# A nanobody against a WbuC family cupin

The target is a cupin fold metalloprotein of the WbuC family, from Gammaproteobacteria. Its site combines loops and helical segments, offering acidic side chains, aromatic rings and exposed backbone to the binder, a 119-residue nanobody.

Target sequence: MSEPCHRLAVGLQPDTYIPPHRHLCADKAETLLVLQGRIGLLLFAEDGTLEQTRLLEAGGDCLGVDLAPGQFHALVVLQPDSILFECKAGPYRPLIEAEQAAWAPREGEAGGADYLVWMKSHFAS

Starting nanobody: QVQLVESGGGLVQAGGSLRLSCAASGSIGRFLAMGWYRQAPGKQRELVATIFSAGRTNYADSVKGRFTISRDNAKNTVYLQMNSLKPEDTAVYYCRHRVFRSGELLDYWGQGTQVTVSS

Backbone model:
């Protein structure tokens, strides 16, 4: 509950929709590492315009990234059974409204599957 | 090609109401979201309201309870009912449509309509 550093390893599948979001605690960067598989990282402007993509791949050219506080991002799983490691300061908290992307579908919402297909399209092999 | 045409802006006294409309012309794909952004002089463009194809709405905190977004799918039109207007609401209001077409997410913006709220 009062853990000073939140650390998580999670298994993910290609059909998982992880809605775009950000973390607004100003002193908290987030580190992402791909321990297994391939995960596409998308970075978005405040209004949801796609600004940058990065392929994260275990054993590849880039296996991880540091994300600045406030950066809207999404992850798409490009290989079955991918494993993501996540590290950030502070105890776990649910996202607040300002941390959720107002321009993207929520988990389970109509349009999420199409949005996922669109996000993945930026990582064609 | 889609074109967005805003209407309904103007000058209004504080406490008054305006209704903005944004009609899409041309062939559109399956829409994801329609919405309104605004930009005041010297400030960044900010979200005002969004309505998703699933019907979910989202509002900026500064307008919750005063503004209502709605749509008419038959007319490809989104509306913003703005009640209890304040001088702080003075801005150019931009319509935005986000549309899936041929595997792409296309992002259309209107030219903007001025809303001025006098004290």
């Amino acid at each position: 509950m009062s853990e000073p550093c939140h650390r998580l390893a999670v298994g993910l599948q290609p059909d998982t929709y992880i809605p775009p979001h950000r973390h607004l605690c100003a002193d908290k960067a987030e580190t992402l590492l791909v321990l297994q598989g391939r995960i596409g990282l998308l970075l978005f402007a405040e209004d949801g315009t796609l600004e940058q993509t990065r392929l994260l791949e275990a054993g590849g050219d880039c296996l991880g990234v540091d994300l600045a506080p406030g950066q809207f991002h999404a992850l798409v799983v490009l290989q079955p059974d991918s494993i993501l490691f996540e590290c950030k300061a502070g105890p776990y908290r649910p996202l607040i409204e300002a941390e959720q992307a107002a321009w993207a579908p929520r988990e389970g919402e109509a349009g999420g599957a199409d949005y996922l297909v669109w996000m993945k399209s930026h990582f064609a092999s | 090609q889609v074109q967005l045409v805003e209407s309904g802006g103007g000058l209004v006294q504080a406490g008054g109401s305006l209704r903005l409309s944004c009609a899409a012309s041309g062939s559109i794909g399956r829409f994801l979201a329609m919405g309104w952004y605004r930009q005041a002089p010297g400030k960044q463009r900010e979200l005002v309201a969004t309505i998703f194809s699933a019907g979910r709405t989202n509002y900026a905190d500064s307008v919750k309870g005063r503004f209502t977004i709605s749509r008419d799918n038959a007319k490809n039109t989104v509306y913003l009912q703005m009640n209890s207007l304040k001088p702080e609401d003075t801005a150019v209001y931009y319509c935005r449509h986000r549309v899936f077409r041929s595997g792409e997410l296309l992002d259309y913006w209107g030219q903007g309509t001025q809303v001025t709220v006098s004290s």

All structures and effects on binding here are computed, not measured. Numbering runs sequentially along each chain and follows no antibody scheme. Each step mutates the baseline, the best design so far.

At the start, binder Arg30 and Leu32 in CDR1 meet target Asp114, Pro105 and Tyr115, while CDR2 lies along the target loop from Ala102 to Glu109. CDR3 rests against the target helix bearing Tyr115 and Trp118 and hydrogen bonds to loop backbone.

## The CDR3 edge and CDR2

Step 1. Does the G103R variant gain or lose affinity for the target?

Prediction: It gains affinity. Binder Gly103 in CDR3 only grazes target Trp118, whereas the arginine rests against target Val117. Its long side chain probably reaches nonpolar surface that glycine cannot. G103R enters the baseline.

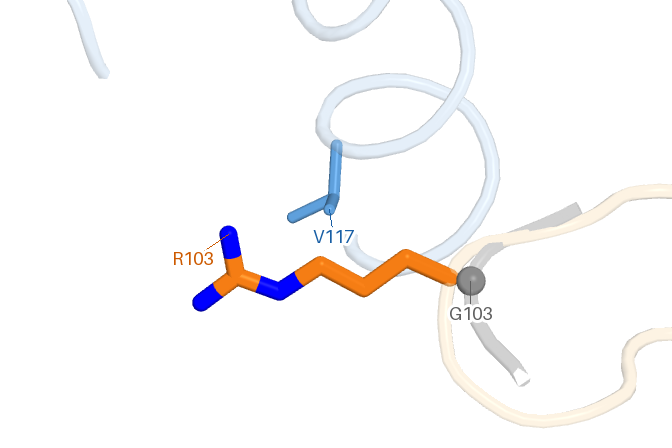
G103R beside target Val117, with the old residue in gray, the new one in orange and the target in blue. Dashes in these pictures mark polar contacts in a single prediction; a bond that most other predictions lack is treated as absent in the text.

Step 2. What does F52M/R103E do to the interaction with the target?

Prediction: Nothing notable; the interaction holds. In CDR2, binder Phe52 lies against target Ala102, Trp103 and Ala104, and methionine covers a similar stretch, Trp103 to Pro105. Binder Glu103 keeps the contact with target Val117, suggesting that reach matters more than charge there, and binder Phe100 picks up target Trp118. Neither mutation is kept.

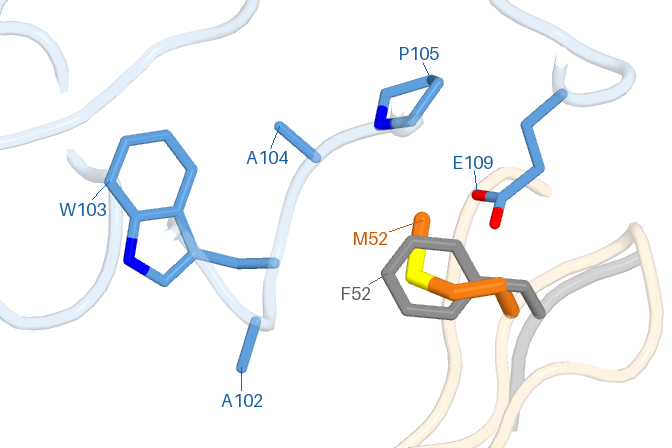
F52M beside target Ala102, Trp103, Ala104 and Pro105.

Step 3. Is A54F/R98K harmful or helpful?

Prediction: Harmful, apparently. Binder Ala54 touches target Glu109, and the bulkier phenylalanine also reaches target Ala104 and Pro105. Binder Arg98 hydrogen bonds to the backbone of target Trp103, but lysine finds no lasting partner. The nanobody shifts, making some new contacts while losing others, including that of its framework Tyr37 with target Asp47. Either mutation could be responsible, and both are dropped.

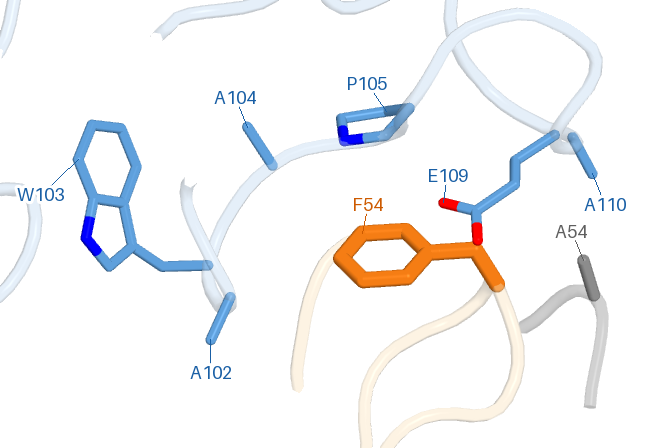
A54F beside target Ala104, Pro105 and Glu109.

Step 4. Is the F100Y variant an improvement over the baseline for binding the target?

Prediction: No, it's on par. Binder Phe100 leans on target Asp114 and Tyr115. Tyrosine keeps the Asp114 contact and trades packing against Tyr115 for a hydrogen bond to its backbone. Meanwhile CDR2 loses some packing with target Ala102, Arg106 and Glu109, which may offset the new bond. The baseline is unchanged.

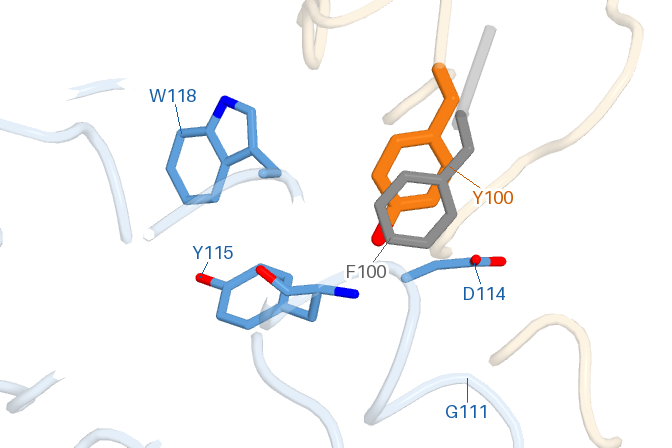
F100Y beside target Gly111, Asp114, Tyr115 and Trp118.

Step 5. Does A54S/V99I/E104D raise or lower affinity for the target?

Prediction: It raises affinity. Binder Ser54 stays against target Glu109 as alanine does and adds a hydrogen bond, a natural pairing of hydroxyl and carboxylate. Binder position 99 has no stable target contact before or after, and position 104 only brushes target Trp118 either way. Binder Phe52 lets go of target Ala102. The serine is a plausible contributor, but its effect is not isolated. All three mutations carry forward.

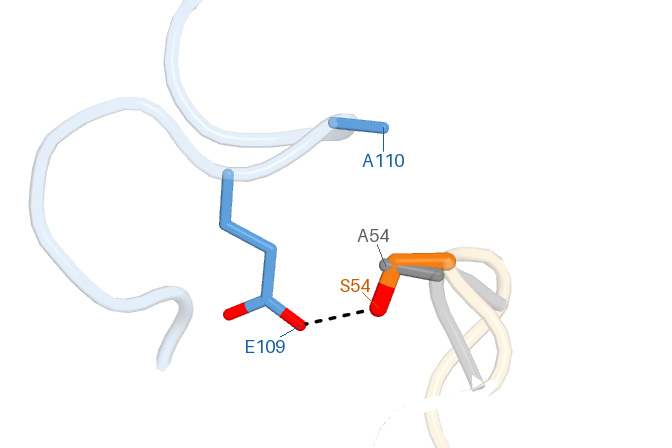
A54S beside target Glu109 and Ala110.

## The target's loop and helix

Step 6. How does R30Y/F52W/L105D affect the interaction?

Prediction: It loosens it greatly, and the nanobody can no longer be placed reliably. In the baseline, binder Arg30 forms a salt bridge with target Asp114, binder Phe52 covers target Trp103 and Ala104, and binder Leu105 sits against target Tyr115 and Trp118. Removing a charge pair, enlarging a ring and setting a carboxylate against aromatic surface could each be costly. None is kept.

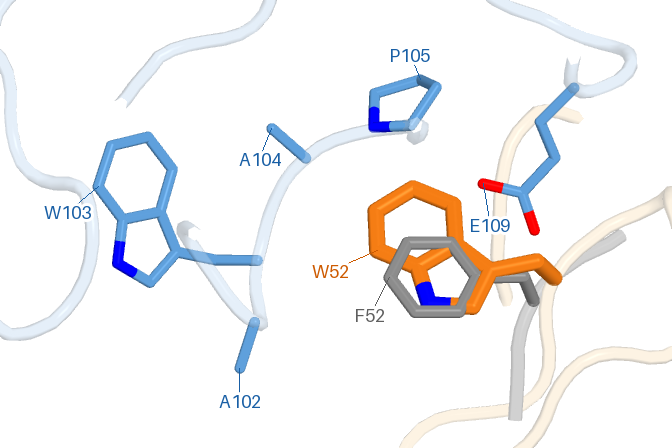
F52W beside target Ala102, Trp103, Ala104 and Pro105.

Step 7. Does S54F help or harm?

Prediction: It harms, apparently. The binder gives up its serine hydrogen bond to target Glu109, and the ring spreads onto target Ala104 and Pro105. As in step 3, the nanobody moves. CDR3 gains contacts with target Trp118 and Ser121, but binder Leu32, Phe52 and Arg96 part from target Pro105, Ala104 and Asp47, respectively. A large ring at position 54 seems to fit only by displacing the binder. Ser54 stays.

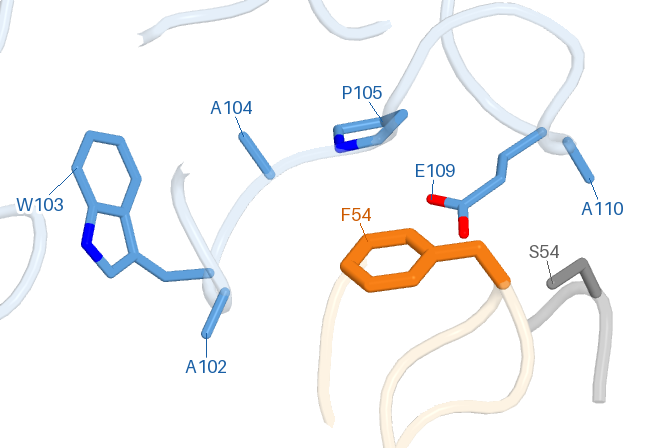
S54F beside target Ala104, Pro105, Glu109 and Ala110.

Step 8. Does R56I/L105P improve on the baseline?

Prediction: No, it's a long way backward, with no dependable bound arrangement. In the baseline, binder Arg56 lies near the like-charged target Arg106, but it forms a salt bridge with target Glu109 and a hydrogen bond to the backbone of target Ala104. An isoleucine side chain can make neither. Proline may also distort CDR3 where binder Leu105 meets the target's aromatic rings. The effects cannot be separated, and the baseline stands.

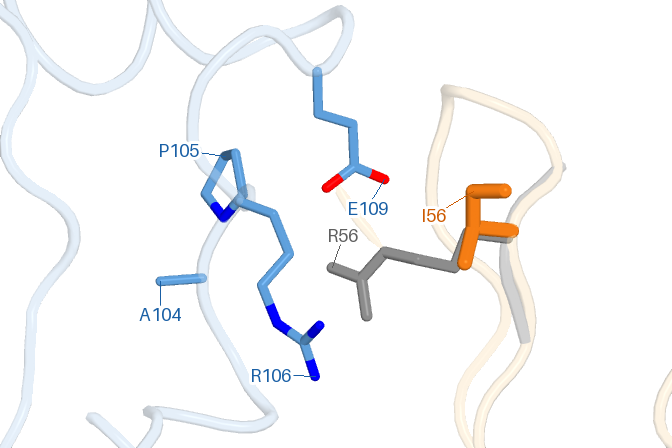
R56I, laid onto the earlier design's pose, beside target Ala104, Pro105, Arg106 and Glu109.

## CDR3 and CDR1

Step 9. Does the R98M/F100R variant gain or lose affinity?

Prediction: It loses a great deal, and its position on the target becomes uncertain. Methionine lacks the hydrogen bond donors that binder Arg98 offers the backbone of target Trp103. Arginine at binder position 100 removes the ring lying against target Asp114 and Tyr115, and any attraction to that aspartate seems unable to rescue the pair. Both mutations are discarded.

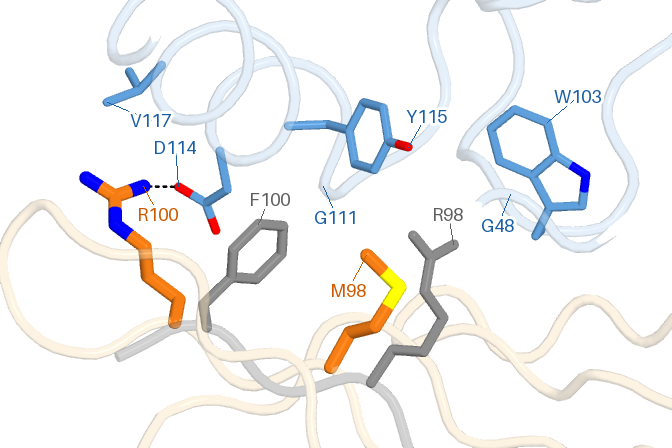
R98M/F100R beside target Gly48, Trp103, Asp114 and Tyr115.

Step 10. What does A33S/F100Y do to the interaction?

Prediction: It tightens the interaction. Binder position 33 makes no sustained target contact as alanine or serine, while binder Tyr100 again trades packing against target Tyr115 for a bond to its backbone. Binder Ser54 gains target Ala110, binder Arg103 leaves target Val117, and binder Arg98 now bonds to the backbone of target Gly48 instead of Trp103. F100Y alone is neutral in step 4, so the gain may depend on Ser33 or on the mutations adopted since; the contacts do not settle which. Both mutations join the baseline.

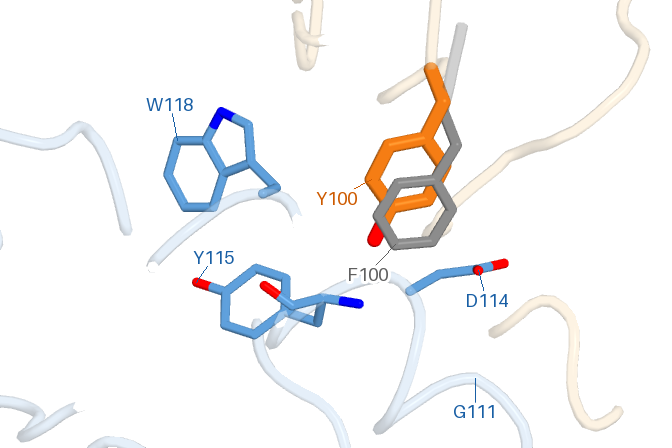
F100Y with target Gly111, Asp114, Tyr115 and Trp118.

Step 11. Is L32R/R103F/L105I harmful or helpful?

Prediction: Very harmful, apparently, and no trustworthy complex emerges. In the baseline, binder Leu32 nestles against target Pro105 and Tyr115, a largely nonpolar spot that probably suits arginine poorly. Isoleucine changes the shape that binder Leu105 presents to target Tyr115 and Trp118. Binder Arg103 only skims target Trp118 and Ser121, so the leucines are the likelier suspects, though neither is isolated. All three mutations are dropped.

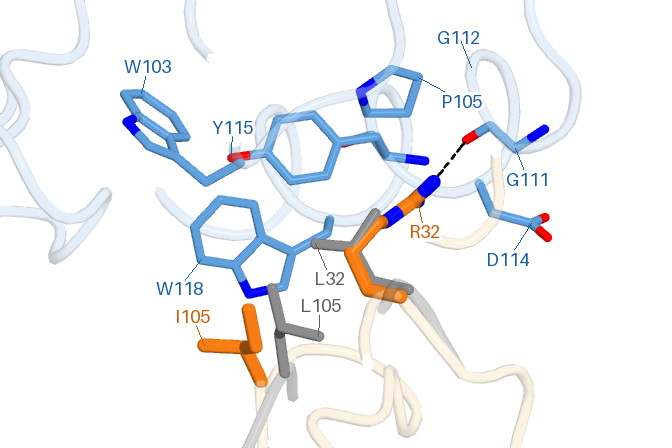
L32R/L105I beside target Pro105, Tyr115 and Trp118.

Step 12. Is the R98Q variant an improvement over the baseline?

Prediction: No, it's a setback. Binder Arg98 hydrogen bonds to the backbone of target Gly48, whereas glutamine makes only a glancing contact with target Trp103. Glutamine can donate hydrogen bonds too, but it is probably too short to make this one. Arg98 stays.

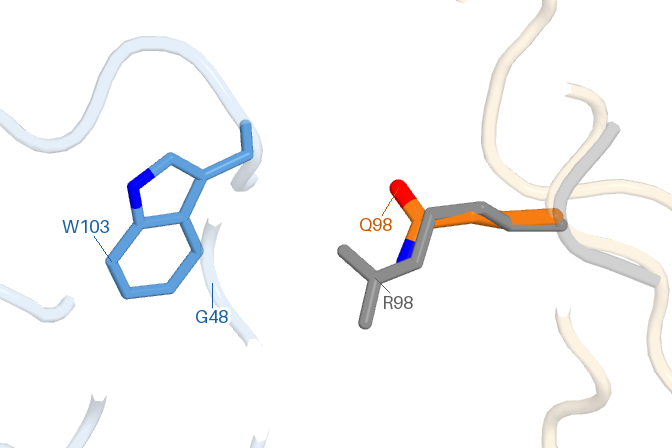
R98Q beside target Gly48 and Trp103.

Step 13. Does L105F raise or lower affinity?

Prediction: It lowers affinity sharply. Like leucine, phenylalanine at binder position 105 lies against target Tyr115 and Trp118. Binder Arg98 and Tyr100 gain contacts with target Trp103 and Tyr115, while binder Tyr37 and Ser54 lose target Asp47 and Ala110. These exchanges do not explain so large a drop, though the rigid ring may seat the nanobody less snugly. Leu105 is retained.

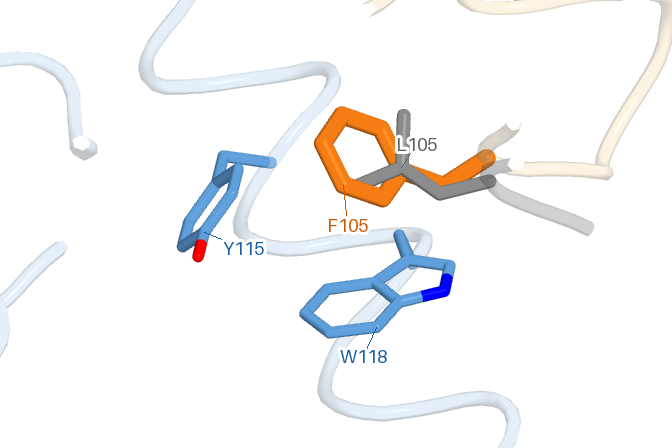
L105F beside target Tyr115 and Trp118.

## CDR2 and the target's acidic residues

Step 14. How does R30Q/S54R/D104S affect the interaction?

Prediction: It loosens it severely, leaving no reliable placement. Glutamine cannot replace the salt bridge from binder Arg30 to target Asp114. Arginine at binder position 54 could in principle pair with target Glu109, but may be too bulky for the space where serine bonds to it. Binder Asp104, at the fringe of target Trp118, has little contact to lose. No single cause is established, and the baseline stands.

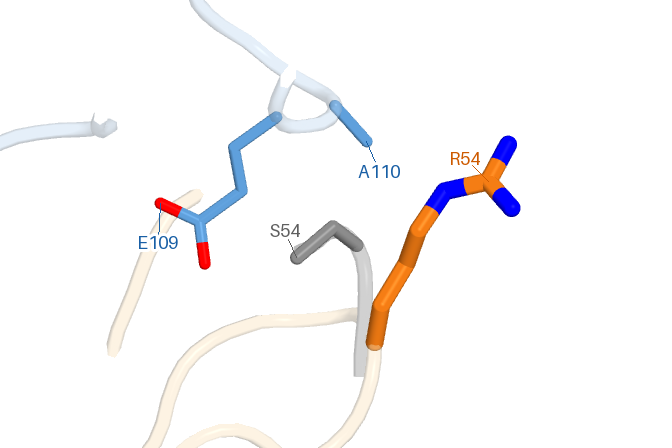
S54R beside target Glu109 and Ala110.

Step 15. Does F52S help or harm?

Prediction: It harms considerably, it seems. Binder Ser52 hydrogen bonds to target Glu109, but the ring's packing against target Trp103 and Ala104 is gone. Although binder Asn58 reaches target Ala102, binder Ser54 and Leu105 lose target Ala110 and Tyr115. A new polar bond appears to be poor compensation for that nonpolar cover. Phe52 stays.

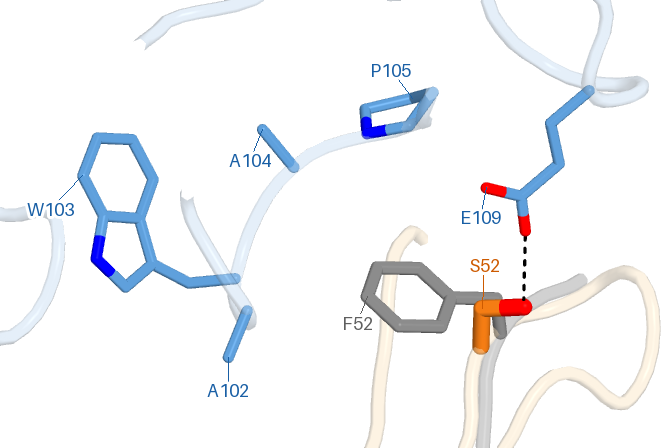
F52S beside target Trp103, Ala104 and Glu109.

Step 16. Does F52I/S54N improve on the baseline?

Prediction: No, it falls far behind. Binder Ile52 still touches target Trp103 and Ala104. Binder Asn54 keeps a hydrogen bond to target Glu109 and adds one to the backbone of Ala110, and binder Asn58 gains target Glu97 and Ala102. The local contacts thus explain little. As in step 15, however, binder Leu105 loses target Tyr115, hinting that CDR2 changes can unseat CDR3. Neither mutation is kept.

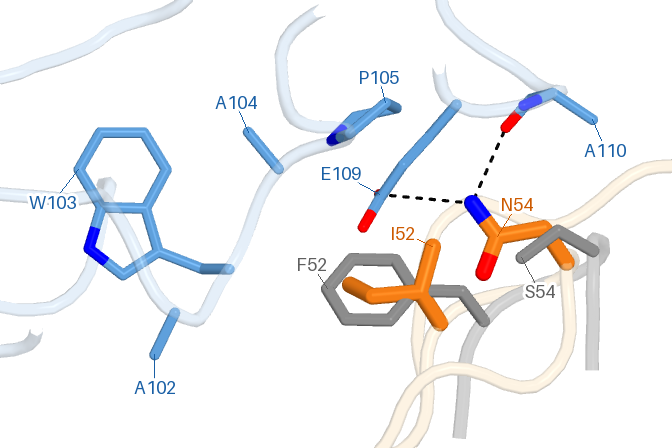
F52I/S54N beside target Trp103, Ala104, Glu109 and Ala110.

## The whole interface

The best design is the baseline from step 10. It carries A33S/A54S/V99I/F100Y/G103R/E104D and is predicted to bind far better than the start, with a confidently modelled interface.

Final nanobody: QVQLVESGGGLVQAGGSLRLSCAASGSIGRFLSMGWYRQAPGKQRELVATIFSSGRTNYADSVKGRFTISRDNAKNTVYLQMNSLKPEDTAVYYCRHRIYRSRDLLDYWGQGTQVTVSS

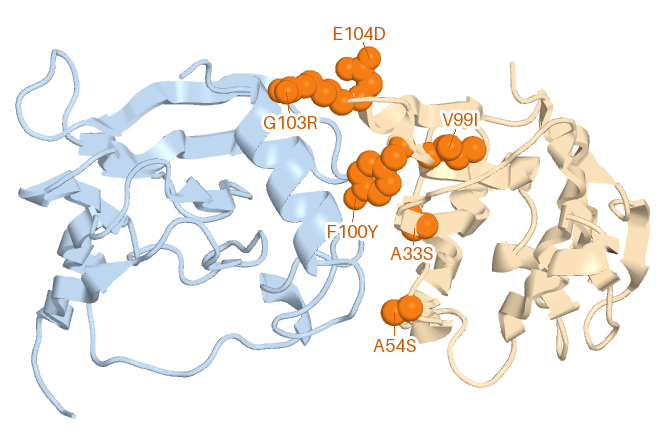
The final complex, with the target in pale blue, the binder in pale orange and the side chains that differ from the start as orange spheres.

What does this target want from a binder?

The predictions favor well-fitted nonpolar side chains on its aromatic patches: binder Leu105 against target Tyr115 and Trp118, binder Leu32 against target Pro105 and Tyr115, and binder Phe52 over target Trp103 and Ala104, where methionine also seems tolerated. Around these, they favor a small hydrogen bond donor, binder Ser54, facing target Glu109, and an aromatic ring at binder position 100 beside target Asp114. A long side chain at binder position 103 is preferred to glycine.

Arginines supply much of the modelled polar grip. Binder Arg30 and Arg56 pair with target Asp114 and Glu109, and binder Arg96 and Arg98 reach the backbone of target Asp47 and Gly48. Of these, only Arg98 is tested alone, and the case for binder Leu32 likewise rests on a combined change.

On the binder, the predictions argue against a bulky ring at 54, serine at 52, a shorter side chain at 98 and replacing Leu105, even with phenylalanine. They favor an added hydrogen bond only when the main packing across the interface survives.